Scientist: The target is a cyclase from Clostridia, with this sequence: MSEYIDISVEIDEHMVCWPETVYPKIDYKKSIAQGDSTNDRNIYINLHTGTHMDAPNHFIKDGNTIEQICLDKCCGRVYVLNVEENVISEEVIDRNKEIFERYTKVLFKTKNSNLSKGKFDCGFAAFDESGAVAILKYEIELIGIDYLSVQKYGHENNIVHTLLLGNNTVLLENINLSQVDEGEYELFAFPIKIKGVEGAPVRAVLKK

The starting minibinder is: DREERRVERKMRVYLRIFANLLEQLLDADRDDDDDDGDTSSSDDPDDRSRDRERLMRVIFFLFEFLMELLAEYREEREER

Folding the sequences together gives this model.
Amino acid sequence: MSEYIDISVEIDEHMVCWPETVYPKIDYKKSIAQGDSTNDRNIYINLHTGTHMDAPNHFIKDGNTIEQICLDKCCGRVYVLNVEENVISEEVIDRNKEIFERYTKVLFKTKNSNLSKGKFDCGFAAFDESGAVAILKYEIELIGIDYLSVQKYGHENNIVHTLLLGNNTVLLENINLSQVDEGEYELFAFPIKIKGVEGAPVRAVLKK
Amino acid sequence: DREERRVERKMRVYLRIFANLLEQLLDADRDDDDDDGDTSSSDDPDDRSRDRERLMRVIFFLFEFLMELLAEYREEREER
């Protein structure tokens, strides 16, 4: 049994993606099954596909790009926090004050861990503006969420992303916490080092 | 000193967020082309009105946070 828990989602051409975004495309350049000496594939994906990290540049002009993120934000002590509410509000943050005072990295395990894996669910649990505002009072380096976005579907603005990324909090989105209990872990979530971009895929892992 | 510099950094962060959200408010009134990746958008006029209200409330809360930080900054300088 591995001492590591993989909290990443698989990237494939049929995965659940944000509405109207490009789906992953994986093409053979060479194929052994087709008579070539090697298998060799190209991939075409949106940078915010699957388990991925957002950098401040995603919504903040002149914000750090993904290769500029301090690696200390990508690993270390992390708390996995169970939230039963559909909205991560100020009330949720305030009632867990002790966690946000002790940890700079928090992963939110919500009802999203139980959502169907076959289609996008616009009713997913996420932050509202009040929860994001409440986070600003703490020294949070990383927030993780178990669906495609930290922000509720249907908002016309980018308030939640702007608040969190503007406060220099990196966002680890689309993690799989279905097999993870609430508590403290060690996180390893290094983004692919792509120069000058606002996000990148991550292989995210916890260790007990 | 160290605490004064920390308060200064926090004020600069909040001021930058405040300015960004204010720009978003102004752009929402003029431009309905909002293809921004991993967020949703709506052309419904009632949804635009509600989002404008949410944005204004958040801007107001940031102003309050800035005023609290300014008071802390003043106290830190006076205690020297």

Colleague: Structures and outcomes alike are computed rather than measured, with each change judged from its predicted interface.

Scientist: Do D38A, T39G and S40K together do anything to binding at all?

Colleague: Not really, they're predicted to be neutral, so the starting design remains the parent. In the binder's loop, Asp38 hydrogen-bonds to target His58, Thr39 rests against target Phe59, and Ser40 bonds to the target backbone at Gly154 and His155. None of the replacements holds a steady contact, which suggests these loop interactions add little overall.

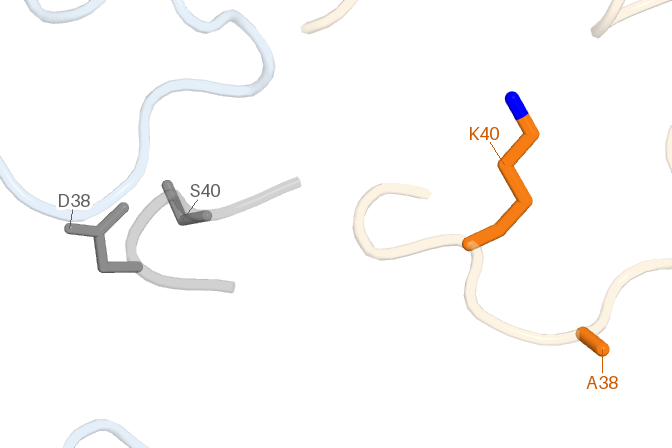
D38A and S40K, with old side chains in gray overlaid on the new pose in orange, and no target residue (otherwise blue) near enough to draw. These views use one predicted model apiece and draw its polar contacts as dashes; the discussion ignores those that don't recur across predictions.

Scientist: Is the G37D mutant a weaker or stronger partner for the target?

Colleague: Neither, by the prediction, and the parent stays. This loop glycine only grazes target Trp18, and aspartate finds no lasting partner.

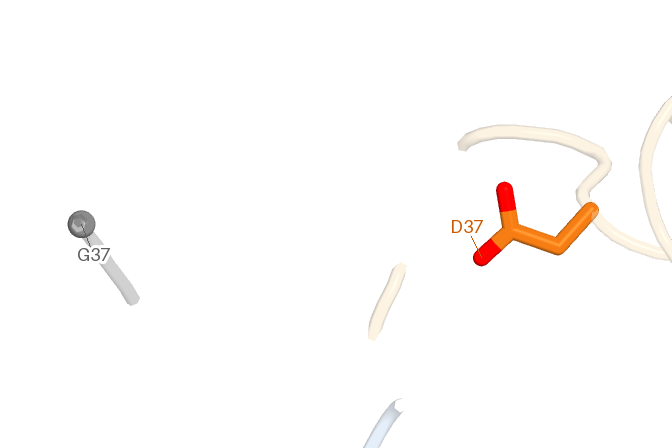
G37D, with the old binder overlaid on the new pose and no target residue near enough to draw.

Scientist: How would R54E change the binder's engagement with the target?

Colleague: It strengthens predicted engagement, and this mutant becomes the parent. Arg54, on the binder's second helix, forms a salt bridge with target Glu129. Glutamate instead hydrogen-bonds to target His155 and Asn157, while binder Arg57 takes over the bridge. Those gains plausibly outweigh placing a negative charge beside Glu129.

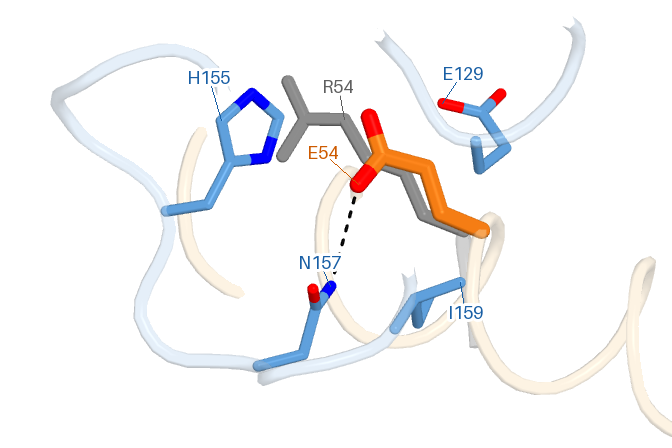
R54E with target Glu129, His155, Asn157 and Ile159.

Scientist: How do Y14G and Q24S alter the interaction?

Colleague: The predicted interaction is greatly diminished, so both are dropped. On the binder's first helix, Tyr14 lies against target Leu136 and bonds to its backbone, while Gln24 hydrogen-bonds to target Asn158 and Thr162. The mutant cannot be placed with confidence. Glycine removes the ring and may loosen the helix, and serine has less reach, but their effects can't be separated.

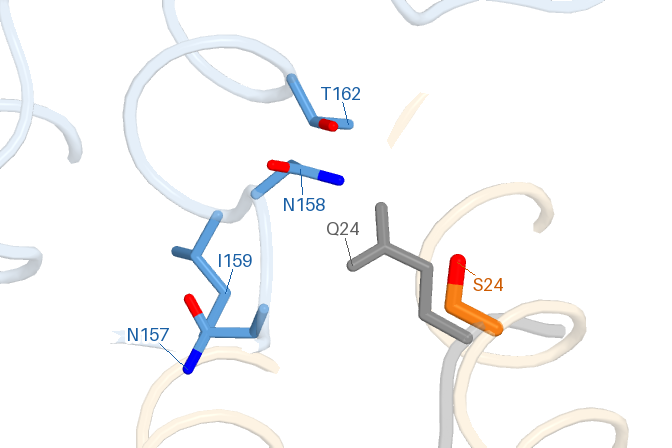
Q24S with target Asn157, Asn158, Ile159 and Thr162.

Scientist: Does E4L do anything to binding?

Colleague: Not in the prediction, so it isn't kept. Neither glutamate nor leucine makes steady contact with the target from this loop near the binder's start.

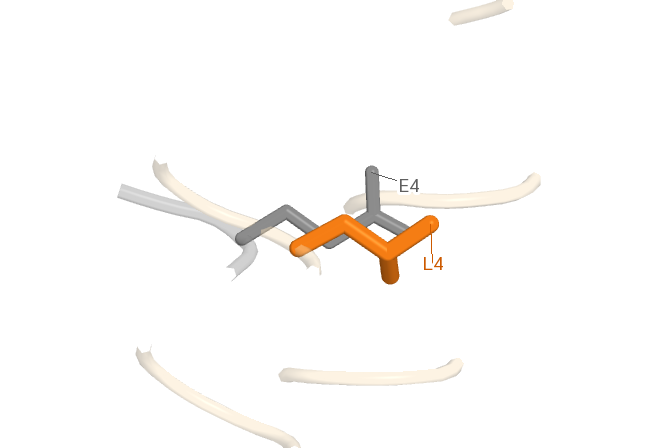
E4L, with no target residue near enough to draw.

Scientist: Is the mutant with V13I, L55Y and R77E a weaker or stronger partner?

Colleague: Stronger, the prediction suggests, and all three carry forward. Binder Tyr55 keeps leucine's contact with target Ile159 and extends to Asn157. Binder Ile13 meets target Asn167 as valine does, and position 77 has no steady contact either way. Elsewhere, binder Arg9 gains a salt bridge to target Glu139, and binder Lys10 bonds to the target backbone at Leu136 and Tyr138. The broader tyrosine is a tempting explanation, but this mutant doesn't isolate it.

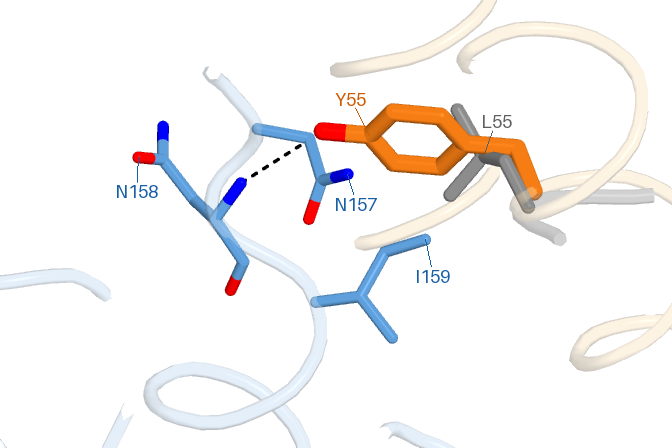
L55Y with target Asn157, Asn158 and Ile159.

Scientist: How would R50E change engagement?

Colleague: It leaves modelled engagement about the same, and the parent stands. Binder Arg50 hydrogen-bonds to target His155, which glutamate only brushes, so that bond seems dispensable.

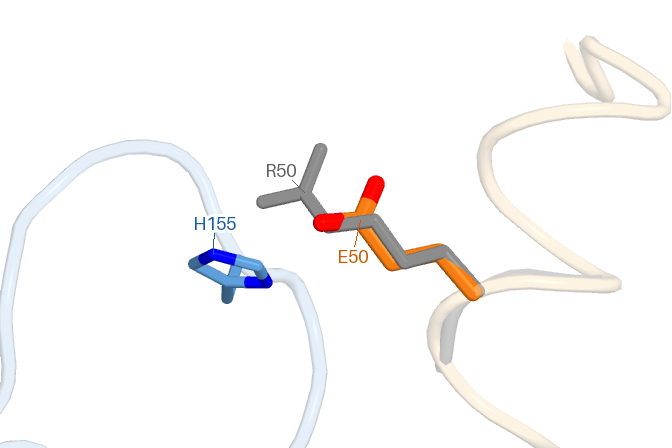
R50E with target His155.

Scientist: Tell me how R6Y with K10N alters the interaction.

Colleague: The computed interaction is sharply diminished, and neither is kept. Binder Arg6 and Lys10 both form salt bridges with target Glu139, and the lysine also bonds to the nearby target backbone. The mutant has no reliable bound arrangement. Removing both positive charges probably unfastens this end of the first helix, though either change could dominate.

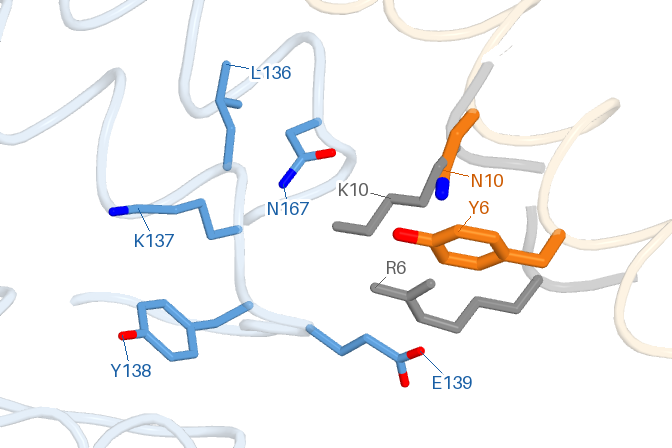
R6Y and K10N with target Leu136, Lys137, Tyr138, Glu139 and Asn167.

Scientist: Do D51N and F65L do anything to binding?

Colleague: Yes, they're predicted to strengthen it, giving a new parent. Binder Asn51 keeps aspartate's hydrogen bond to target Asn157 and also settles against Glu156. Binder Leu65 retains phenylalanine's contacts with target Leu136 and Lys137, but not Val133. A neutral amide may suit the acidic Glu156 better, although the credit belongs to the pair.

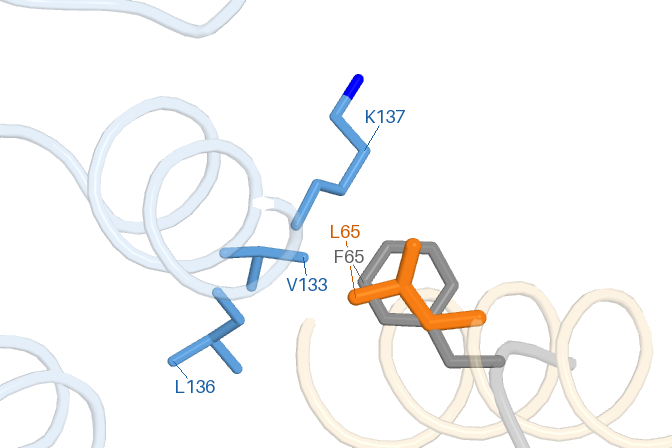
F65L with target Val133, Leu136 and Lys137.

Scientist: Do Y55L, F61L and L62A make a weaker or stronger partner?

Colleague: Weaker, as modelled, so the parent stays. Binder Leu55 loses target Asn157, and Ala62 loses leucine's contact with target Leu163, although binder Leu61 meets target Val133 more fully than phenylalanine does. Binder Ile17 and Leu21 also lose target Leu163 and Ile159, respectively. Thinner coverage of this hydrophobic patch is a likely cause.

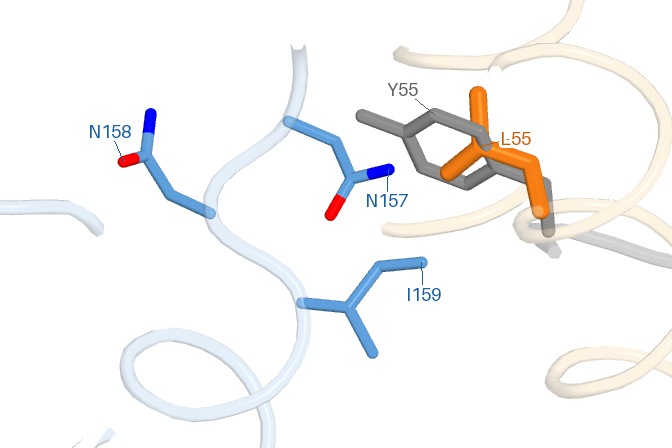
Y55L with target Asn157, Asn158 and Ile159.

Scientist: How would K10H, N20T and Q24F change engagement?

Colleague: They weaken predicted engagement severely and are discarded. In the parent, Lys10 pairs with target Glu139, Asn20 touches target Ile60 and bonds to the backbone of target Lys61, and Gln24 bonds to target Thr162. The mutant's placement is too uncertain to read new contacts. Histidine is mostly uncharged and phenylalanine lacks glutamine's amide, so lost polar anchors may be responsible.

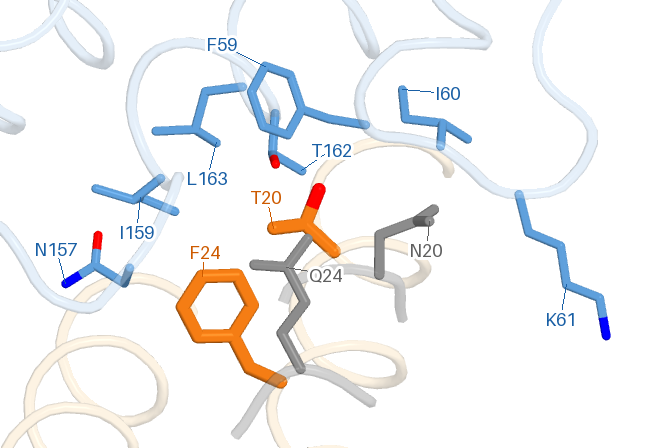
N20T and Q24F with target residues including Phe59, Ile60, Lys61 and Thr162.

Scientist: How do R16W, E54R and F61L alter the interaction?

Colleague: They leave the predicted interaction essentially unaltered, and none is kept. Binder Trp16 trades arginine's hydrogen bonds to target Gly166 and Asn168 for packing against Ile60 and Gly166. Binder Arg54 regains its bridge to target Glu129 but gives up the bonds to His155 and Asn157, and binder Leu61 rests on target Val133. Since R54E helps alone, the other changes may be offsetting its reversal.

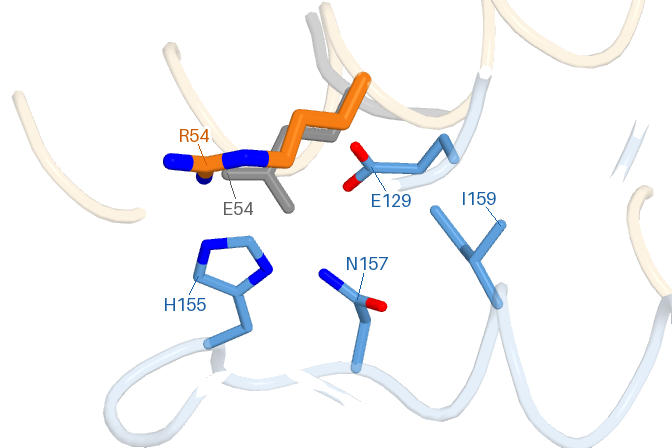
E54R with target Glu129, His155, Asn157 and Ile159.

Scientist: Does D44R affect binding at all?

Colleague: Not really, it's computed to be neutral, and the parent stays. This binder loop position has no lasting target contact with either charge.

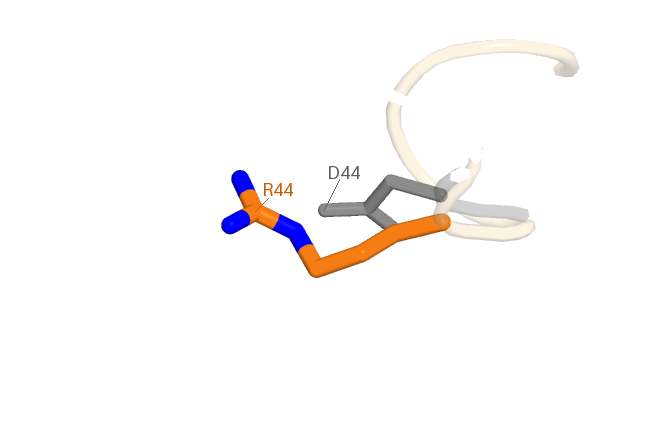
D44R, with no target residue near enough to draw.

Scientist: Is the N20I mutant a weaker or stronger partner?

Colleague: Stronger, it appears from the prediction, and it becomes the parent. Binder Ile20 gives up asparagine's bond to the backbone of target Lys61 but stays against Ile60, where a nonpolar neighbour may fit better. Binder Gln24 also gains a bond to the backbone of target Phe59, though binder Leu21 and Leu65 lose contact with target Ile159 and Leu136, respectively.

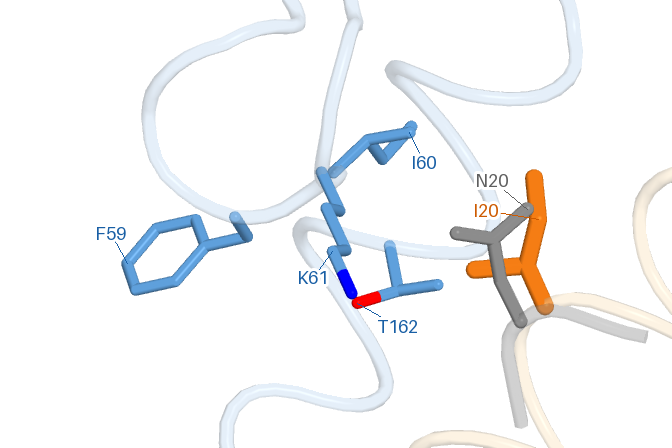
N20I with target Phe59, Ile60, Lys61 and Thr162.

Scientist: How would E78A change engagement?

Colleague: It leaves predicted engagement much as it is, so it isn't adopted. At this far end of the binder's second helix, neither side chain holds on to the target.

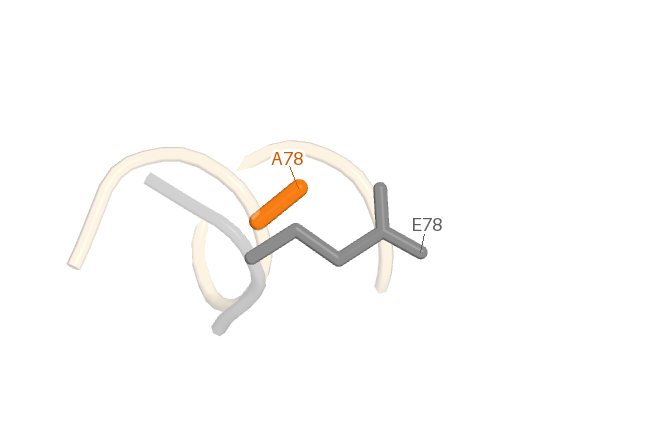
E78A, with no target residue near enough to draw.

Scientist: How does Y55R alter the interaction?

Colleague: The modelled interaction is greatly diminished, so the parent keeps Tyr55. Arginine still touches target Ile159 but loses Asn157. Binder Gln24 also loses its bond to target Thr162, and binder Leu65 its contact with target Val133. Earlier parents manage with leucine here, which also misses Asn157, so placing a charge against hydrophobic Ile159 may be the larger problem.

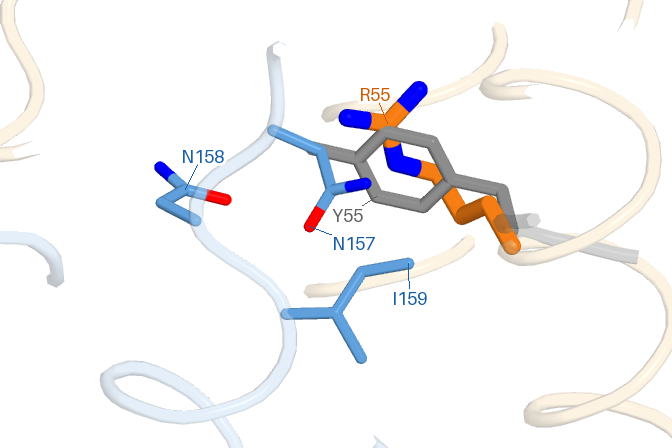
Y55R with target Asn157, Asn158 and Ile159.

Scientist: Which design comes out best overall?

Colleague: The one carrying V13I, N20I, D51N, R54E, L55Y, F65L and R77E. It is predicted to bind far better than the start, with a confidently modelled interface. Its sequence is: DREERRVERKMRIYLRIFAILLEQLLDADRDDDDDDGDTSSSDDPDDRSRNREEYMRVIFFLFELLMELLAEYREEEEER

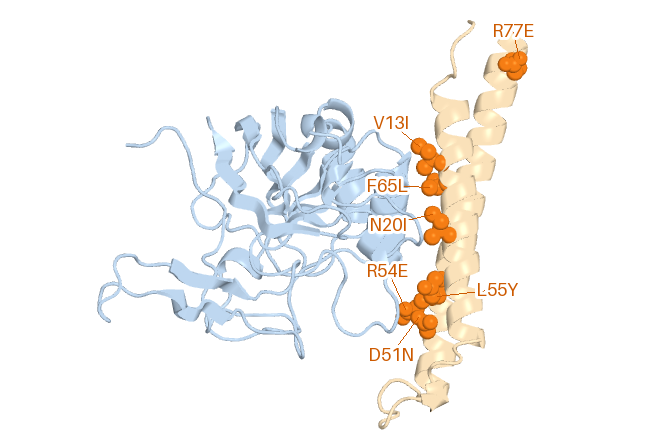
The final complex, with the target in pale blue, the binder in pale orange and side chains that differ from the start as orange spheres.

Scientist: What does this target want from a binder?

Colleague: The predictions favor two helices covering a hydrophobic patch, with polar anchors around it. On the first, they favor positive side chains at 6, 9 and 10 facing target Glu139, tyrosine at 14 against target Leu136, and glutamine at 24 bonding to target Phe59 and Thr162. Nonpolar residues at binder positions 17, 20 and 21 cover target Leu163, Ile60 and Thr162, respectively.

On the second helix, they favor a neutral amide at 51 beside target Glu156, glutamate at 54 bonding to target His155 and Asn157, and tyrosine at 55 across target Asn157 and Ile159. Hydrophobic side chains at 58, 61 and 65 cover the target surface around Leu163, Val133 and Lys137. Single changes support the choices at binder positions 20, 54 and 55, while the rest depend on grouped changes or modelled contacts.

The predictions argue against arginine at 55, and against combinations that strip the first helix of its charged and hydrogen-bonding anchors or shrink the second helix's packing side chains. The changes tried in the binder's loop and near its ends make little predicted difference.